# Side-chain changes in a minibinder against lumazine synthase

The target was 6,7-dimethyl-8-ribityllumazine synthase from Pseudomonadota.

Target sequence: MNWKLSNIDRSSYRLRIICSLFNEKYTNRLLADSCSELKLYGIESPQVKITKVPGALEIPFVISRISVYENCDGILALGCILRGETYHFEIVANESARGIQEVSCNKNIPCINGILTVENETQAFERSVSKGRSFAKALIYMVDLSKSLEKERKE

Starting binder sequence: GKYNLLDFIAFKLGIDAALDRVFPDLPPEERERLKAIYDAGQSLELGDFAERHRERIEAFARRHFPPEELERIRRAYEQ

This is the structural model for those sequences.
């Protein structure tokens, strides 16, 4: 079941995408898919700043800095964690997700967790070509919602 | 992303084998450029190349992969 995005002017949106370099062939596919979808909804390349980090565990630090020092409307985290490439698959997946969620809630900024956690290369490839646009739509939805909630608070 | 059957073929066979078998007469400089694009995951550039050679790539895929596998990957790109 697909929710629909409003037809509104998003030219003022300032977004950040934080990409893990680990498994970059898959995360770069996610990135391209996400950016293409953002453009379909009126968010052009200059409105999106992209930062690369070594792995998923480094993403929450960058999100935390953005939340404190930047005028940012929303953040998308992209990565790919393959079971078997690290002895600590569950730790990396769980702790990166917890870190992202904690900053998002504590700093009141929409963050979408687009870090793939997959069992094999086939899943990694298939999700890397299909999930980026879903993550982008979720980001847009939450930024739209965040701005609507702020407008309601001020009224 | 944009449907990219060459990307899929390279994933299944490896980029070297995919380029050798689908484009055996590709100039060396172009081959190295495409390999670098693929290795970096630059799907938009690879997709532009693949679109210019769509019929050749589709013909190869139909000969070498089961129809149900090709439909599954098509659906992944179209979701």
């Amino acid at each position: 079941m697909n929710w629909k995005l409003s037809n509104i002017d998003r030219s003022s949106y300032r977004l950040r995408i934080i990409c893990s370099l680990f498994n970059e062939k898959y995360t770069n596919r996610l990135l391209a898919d996400s950016c293409s979808e953002l453009k379909l909804y009126g968010i052009e390349s200059p409105q999106v700043k992209i930062t690369k980090v070594p792995g998923a565990l480094e993403i929450p630090f960058v999100i935390s800095r953005i939340s404190v020092y930047e005028n940012c409307d929303g953040i998308l985290a992209l990565g790919c964690i393959l079971r078997g490439e690290t002895y600590h698959f569950e730790i990396v997946a769980n702790e990166s997700a917890r870190g992202i969620q904690e900053v998002s809630c504590n700093k009141n900024i929409p963050c979408i967790n687009g870090i793939l956690t997959v069992e094999n290369e086939t899943q990694a490839f298939e999700r890397s070509v299909s999930k980026g646009r879903s993550f982008a739509k979720a980001l847009i939805y939450m930024v739209d919602l965040s701005k609507s909630l702020e407008k309601e608070r001020k009224e | 992303g944009k449907y990219n059957l060459l990307d899929f073929i390279a994933f299944k066979l490896g980029i070297d084998a995919a380029l050798d078998r689908v484009f055996p007469d590709l100039p060396p400089e172009e081959r190295e450029r495409l390999k670098a694009i693929y290795d970096a995951g630059q799907s938009l550039e690879l997709g532009d190349f693949a679109e210019r050679h769509r019929e050749r790539i589709e013909a190869f895929a139909r000969r070498h992969f089961p129809p149900e596998e090709l439909e599954r990957i098509r659906r992944a790109y179209e979701q």

All structures and binding outcomes described here were computational predictions, and none was measured.

(1) The first variant changed Phe11 to Pro and Gly41 to Ser in the starting binder, which served as the initial reference. Phe11, in helix 1, lay against target Glu121, Thr122 and Phe125, while the loop residue Gly41 grazed target Lys25, Asn28 and Arg29. Predicted binding was far weaker, and no reliable pose emerged. Proline probably both removed aromatic packing and disturbed the helix, although Ser41 may have contributed.

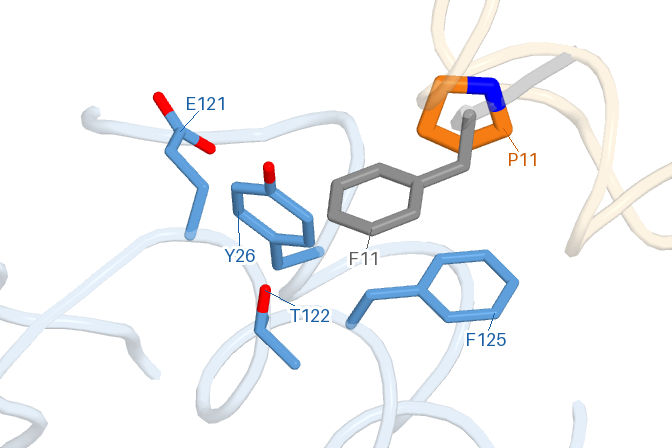
Phe11 to Pro, overlaid on the earlier pose, with the old side chain gray, the new one orange and target Tyr26, Glu121, Thr122 and Phe125 blue. Only one of the repeated predictions is pictured each time, with dashes for its possible hydrogen bonds; the text follows the consensus of the predictions, so the two can differ.

(2) Gly1 was changed to Gln and Leu44 to Met. The backbone of Gly1 hydrogen-bonded to target Asp33 and Val129, and Leu44, in helix 4, brushed target Ala32 and Ser36. Predicted binding was essentially unchanged, so the reference stood. Gln1 only skimmed target Asp33 and Arg133, and Met44 target Ser36. The contacts did not explain why losing the terminal hydrogen bonds carried no net cost.

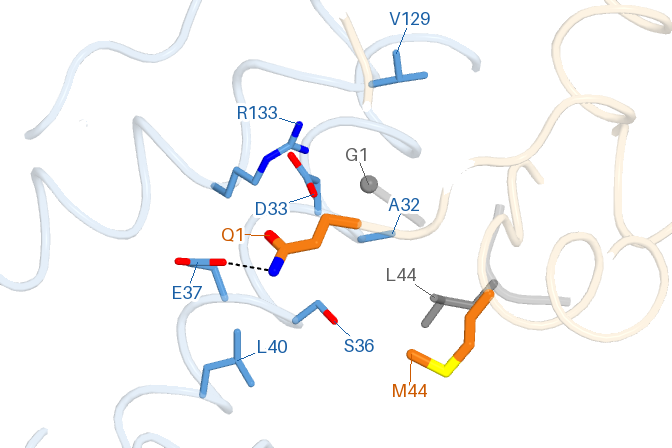
Gly1 to Gln and Leu44 to Met, with target Ala32, Asp33, Ser36, Val129 and Arg133.

(3) This variant combined Phe11 to Lys with Tyr77 to Thr. Phe11 covered the patch around target Phe125, while Tyr77, in helix 5, rested on target Val129 and made a backbone hydrogen bond to target Arg133. The modelled interface deteriorated sharply, leaving the binder's placement uncertain. Removing two aromatic rings plausibly cost too much nonpolar contact.

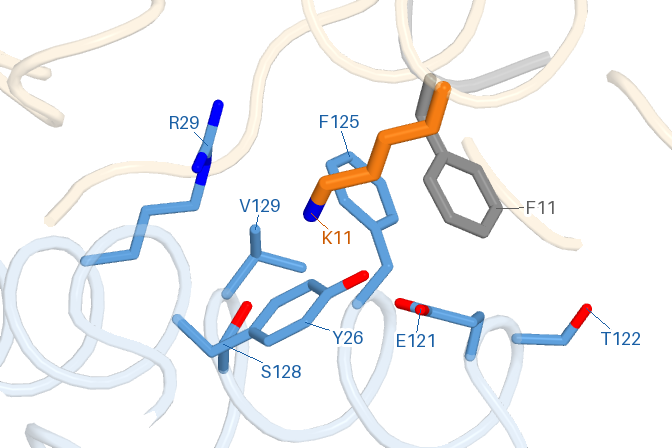
Phe11 to Lys, overlaid on the earlier pose, near target Tyr26, Glu121, Thr122 and Phe125.

(4) Phe11, the ring against target Glu121, Thr122 and Phe125, was changed to Leu alone. The variant was predicted to bind more weakly. Leu11 still met target Glu121 and Phe125 but no longer Thr122, suggesting that this site needed breadth as well as hydrophobicity.

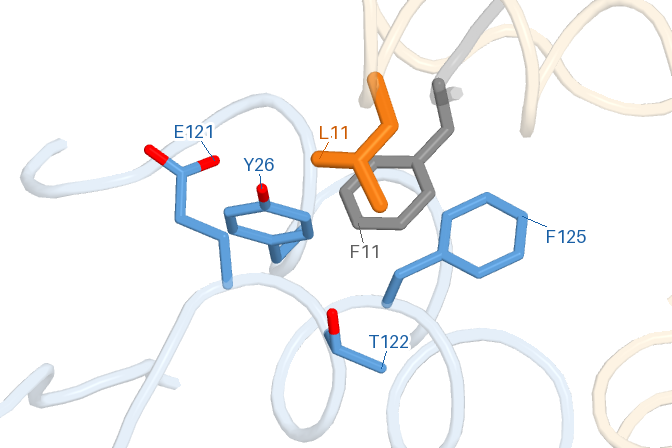
Phe11 to Leu, with target Tyr26, Glu121, Thr122 and Phe125.

(5) Helix 1 received two changes, Phe8 to Tyr and Phe11 to Trp. Both old rings touched target Phe125, and Phe11 also reached target Glu121 and Thr122. The modelled interface improved, and this variant became the reference. Tyr8 stayed on target Phe125, while Trp11 kept its predecessor's contacts and added packing and a hydrogen bond with target Tyr26. Elsewhere, binder Tyr38 gained a hydrogen bond to target Arg29, and binder Leu44 and Ile73 settled against target Ala32 and Glu126, respectively. The larger indole, with its NH donor, was a likely cause, but its effect was not separated from that of Tyr8.

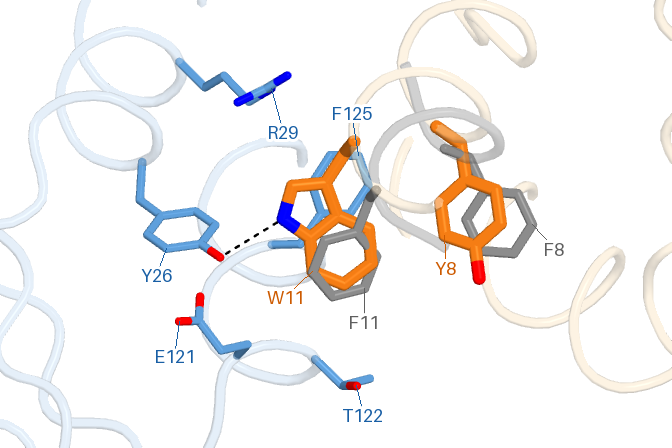
Phe8 to Tyr and Phe11 to Trp, with target Tyr26, Arg29, Glu121, Thr122 and Phe125.

(6) Gly1 to Tyr was paired with Tyr38 to Lys. The Gly1 backbone had hydrogen-bonded to target Asp33, and Tyr38, in helix 3, to target Arg29. The pair was predicted to impair binding severely, and the complex could not be modelled with confidence. Lysine may have been repelled by target Arg29, or the terminal ring may have fitted poorly.

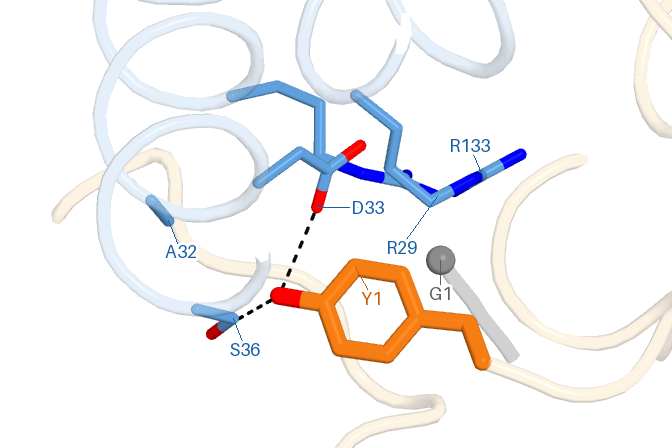
Gly1 to Tyr, near target Arg29, Ala32, Asp33, Ser36 and Arg133.

(7) Trp11, which spanned target Tyr26, Glu121, Thr122 and Phe125, was changed to Gly. The modelled interaction became much weaker, with no dependable pose. Glycine offers no side chain for packing and tends to destabilize helices, so the binder probably lost a central anchor.

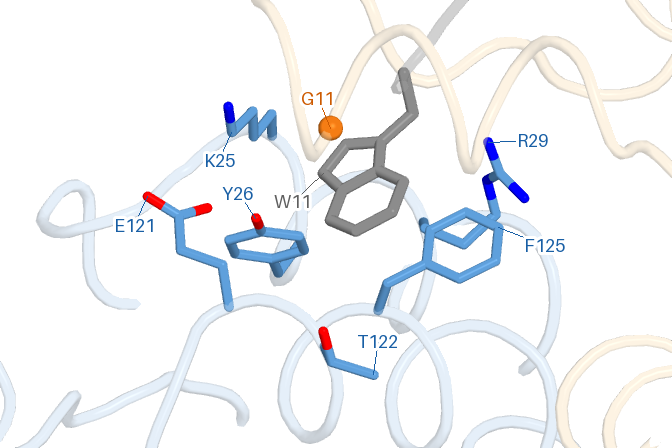
Trp11 to Gly, with target Tyr26, Glu121, Thr122 and Phe125.

(8) Asp7 was changed to Asn and Glu78 to Gln. Asp7, in helix 1, formed a salt bridge with target Arg29, whereas Glu78, in helix 5, scarcely reached target Arg133. Predicted binding was much weaker. Asn7 only grazed target Arg29 and Phe125, and Gln78 had no stable partner. Binder Glu45 took up a salt bridge with target Arg29, but binder Gly1, Tyr38 and Leu44 lost contacts. Neutralizing position 7 seemed the likelier cause, although both changes removed a negative charge near a target arginine.

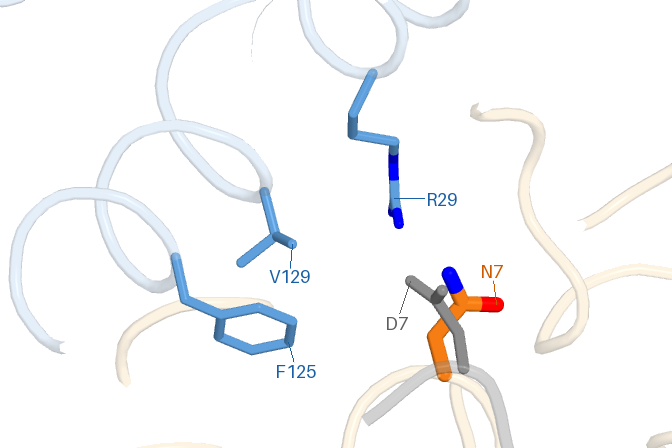
Asp7 to Asn, beside target Arg29, Phe125 and Val129.

(9) The next variant carried Tyr8 to Phe and Arg72 to Glu. Tyr8 lay on target Phe125, and Arg72, in helix 5, both packed and formed a salt bridge with target Glu126. The modelled interface deteriorated greatly, and no convincing pose remained. Since the starting design had accommodated Phe8, repulsion between binder Glu72 and target Glu126 was the more plausible explanation.

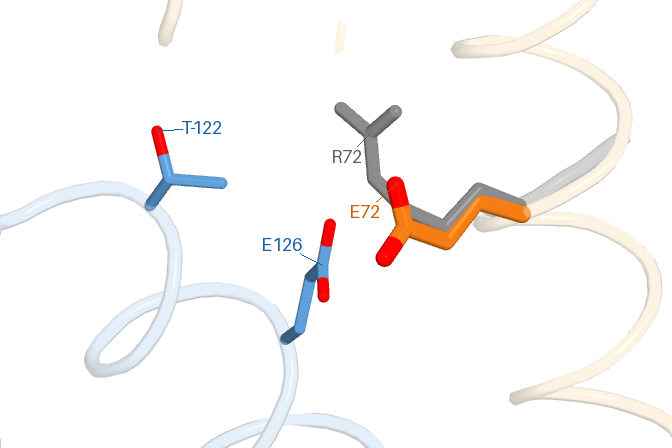
Arg72 to Glu, overlaid on the earlier pose, with target Thr122 and Glu126.

(10) Asp7 to Glu and Arg72 to Ile replaced the salt-bridge partners of target Arg29 and Glu126, respectively. This variant was predicted to bind far more weakly. Glu7 kept its bridge and lay against target Arg29 and Phe125, but Ile72 hardly met target Glu126. Binder Ser43 gained contacts with target Arg29 and Asp33, while binder Gly1, Tyr38 and Leu44 lost theirs. The missing charge at position 72 may have been responsible, though the longer Glu7 could also have shifted the binder.

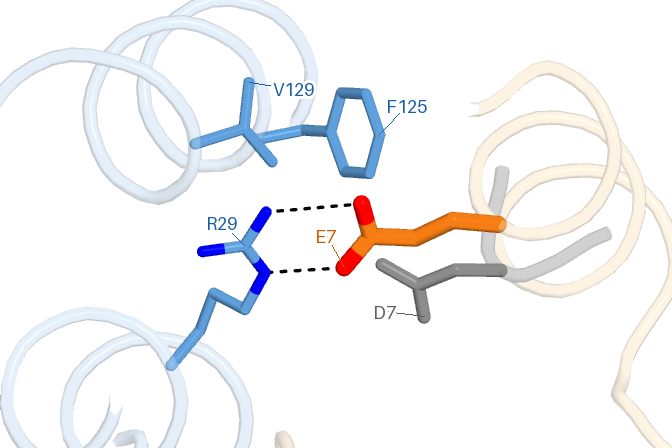
Asp7 to Glu, beside target Arg29, Phe125 and Val129.

(11) Tyr38, hydrogen-bonded to target Arg29, was changed to Trp. Predicted binding was far weaker. Trp38 made no lasting target contact, and binder Gly1, Leu44 and Ile73 lost their interactions with target Asp33, Ala32 and Glu126, respectively. Such scattered losses suggested that the bulkier ring disturbed how the binder sat, beyond simply removing a hydrogen bond.

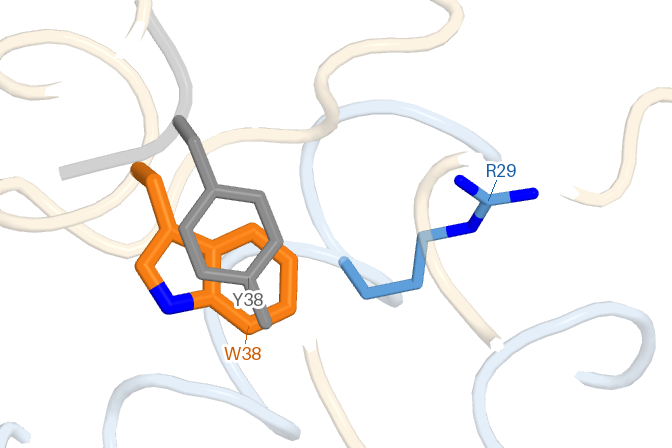
Tyr38 to Trp, with target Arg29.

(12) Leu6 to Phe and Tyr8 to Leu were made together in helix 1. Leu6 had no persistent target contact, while Tyr8 leaned on target Phe125. The modelled interaction weakened greatly, and the binder could not be placed reliably. Leu8 may have been a poor substitute for ring-to-ring packing, or Phe6 may have strained the binder's own fold.

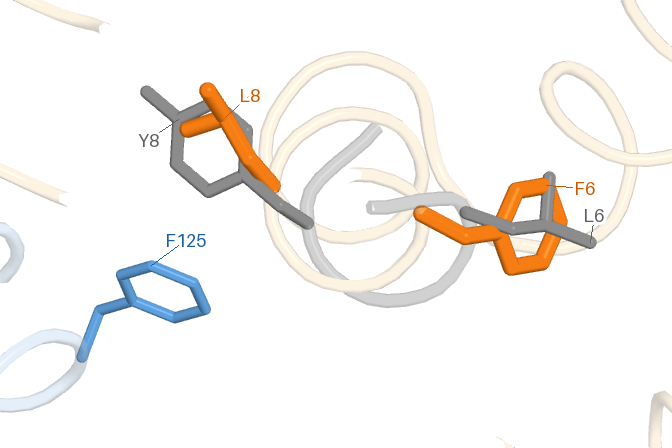
Leu6 to Phe and Tyr8 to Leu, with target Phe125.

(13) Gly1 was changed to Met and Gly47 to Ala. Gly1 offered a backbone hydrogen bond to target Asp33, and Gly47, in helix 4, had no regular target partner. The variant was predicted to bind more tightly and became the reference. Met1 kept that bond, made a backbone-to-backbone bond with target Val129, and nestled against target Arg29, Asp33 and Val129, although binder Tyr38 lost its bond to target Arg29. The flexible, nonpolar methionine probably added useful packing, and alanine may have steadied helix 4; neither was tested alone.

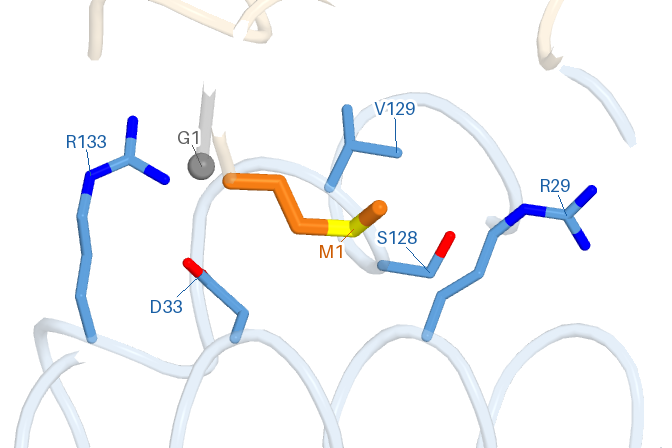
Gly1 to Met, among target Arg29, Asp33, Ser128, Val129 and Arg133.

(14) Ala76, which sat in helix 5 against target Glu126, was changed to Ile. Predicted binding stayed about the same, and the change was not carried forward. Ile76 also touched target Glu126, but binder Arg72 and Ile73 stopped packing there, while binder Ala40 gained a backbone hydrogen bond to target Asn28. The gains and losses apparently balanced.

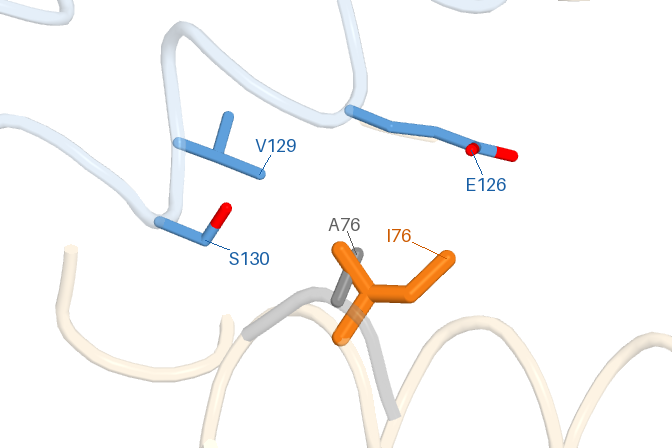
Ala76 to Ile, with target Glu126, Val129 and Ser130.

(15) Met1 to Glu was combined with Ala76 to Gln. Met1 had engaged target Arg29, Asp33 and Val129, and Ala76 target Glu126. Together the changes were predicted to impair binding greatly. Gln76 kept its packing and added a hydrogen bond to target Ser130 and a backbone bond to target Arg133, but Glu1 disengaged and binder Ile73 left target Glu126. The likelier problem was Glu1, which exchanged nonpolar packing for a negative charge near target Asp33.

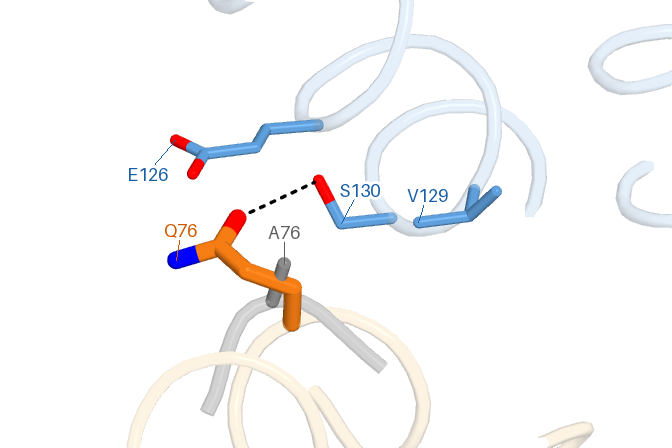
Ala76 to Gln, with target Glu126, Val129 and Ser130.

(16) In helix 5, Arg72 was changed to Tyr and Glu78 to Gln. Arg72 had formed an ion pair with target Glu126, and Glu78 had lightly touched target Arg133. The modelled interface deteriorated severely and yielded no trustworthy pose. Loss of the salt bridge would fit the other variants at position 72, but Gln78 had also appeared in variant 8 and could not be excluded.

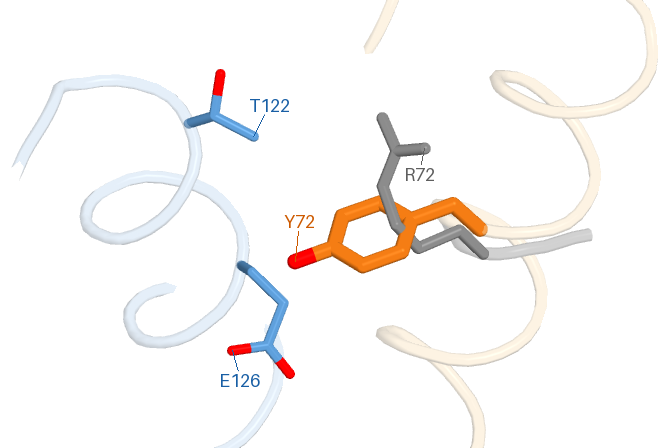
Arg72 to Tyr, with target Thr122 and Glu126.

(17) This variant changed Met1 to Gln and Trp11 to Phe. Met1 lay against target Arg29, Asp33 and Val129, while Trp11 covered the patch around target Phe125 and hydrogen-bonded to target Tyr26. Predicted binding was much weaker. Gln1 retained its bond to target Asp33 and some packing, but lost the contact with target Arg29 and the backbone bond to target Val129. Phe11 touched the same residues as tryptophan without the hydrogen bond. Losses at either position, or both, could have accounted for the result.

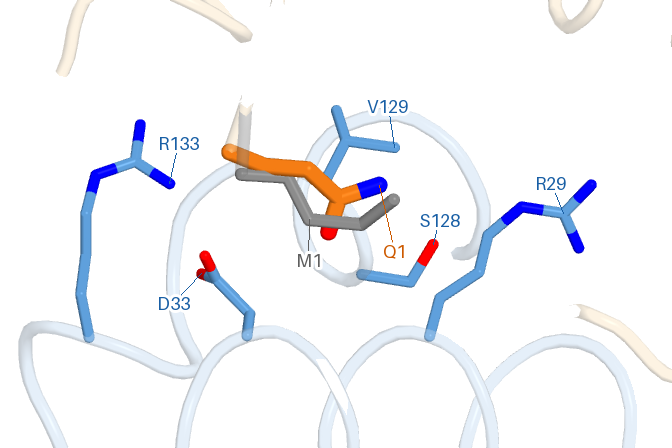
Met1 to Gln, among target Arg29, Asp33, Ser128, Val129 and Arg133.

(18) Asp7, the salt-bridge partner of target Arg29, was changed to Pro. The binder was predicted to bind far more weakly and had no well-defined position on the target. Proline removed the charge and, lacking a backbone NH, may also have distorted the helix carrying binder Tyr8 and Trp11.

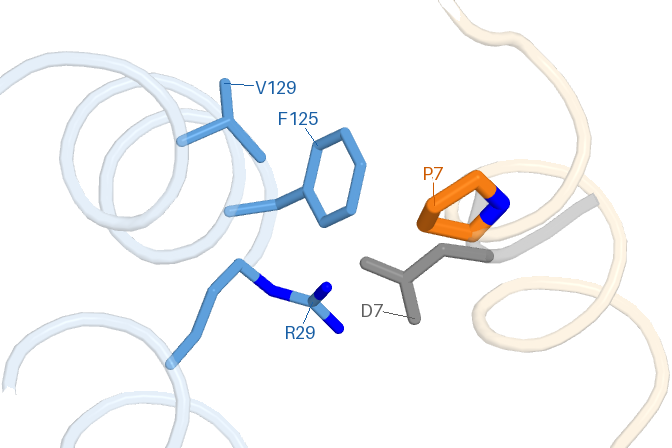
Asp7 to Pro, beside target Arg29, Phe125 and Val129.

(19) Leu44, in helix 4, had no sustained target contact in the current reference and was changed to Phe. The modelled interaction became stronger, and the change was kept. Phe44 packed against target Asn28, Arg29 and Ala32. Its broad, rigid ring probably covered a stretch of helical surface that leucine reached only inconsistently and that methionine had not engaged.

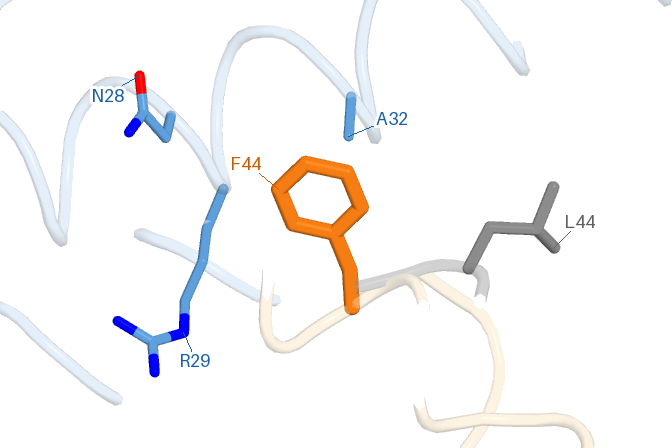
Leu44 to Phe, with the old binder overlaid on the new pose, near target Asn28, Arg29 and Ala32.

Variant 19 was the best design overall, carrying Gly1 to Met, Phe8 to Tyr, Phe11 to Trp, Leu44 to Phe and Gly47 to Ala. Its interface was modelled with confidence, and its predicted binding was far stronger than that of the starting design.

Final binder sequence: MKYNLLDYIAWKLGIDAALDRVFPDLPPEERERLKAIYDAGQSFELADFAERHRERIEAFARRHFPPEELERIRRAYEQ

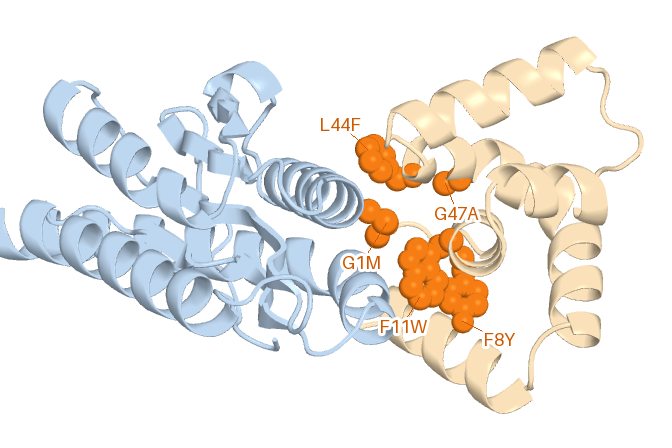
The final complex, with the target pale blue, the binder pale orange and side chains that differ from the start as orange spheres.

The predictions favored aromatic packing on the target's helices, supported by complementary charges. Binder position 11 did best with a large ring, with tryptophan covering target Tyr26, Glu121, Thr122 and Phe125 and hydrogen-bonding to Tyr26. The best design also placed an aromatic residue at position 8 against target Phe125, phenylalanine at 44 against target Asn28, Arg29 and Ala32, and methionine at 1 against target Arg29, Asp33 and Val129. Among the retained changes, only Phe44 showed its benefit in isolation. Binder Asp7 and Arg72 were favored opposite target Arg29 and Glu126, while the backbone at binder positions 76, 77 and 79 held target Arg133.

The predictions argued against proline in helix 1, a nonaromatic residue at position 11 and tryptophan at 38. With less certainty, because the changes came in pairs, they also disfavored an acidic residue at position 1, lysine at 38, leucine at 8, and loss of the charge at 7 or 72.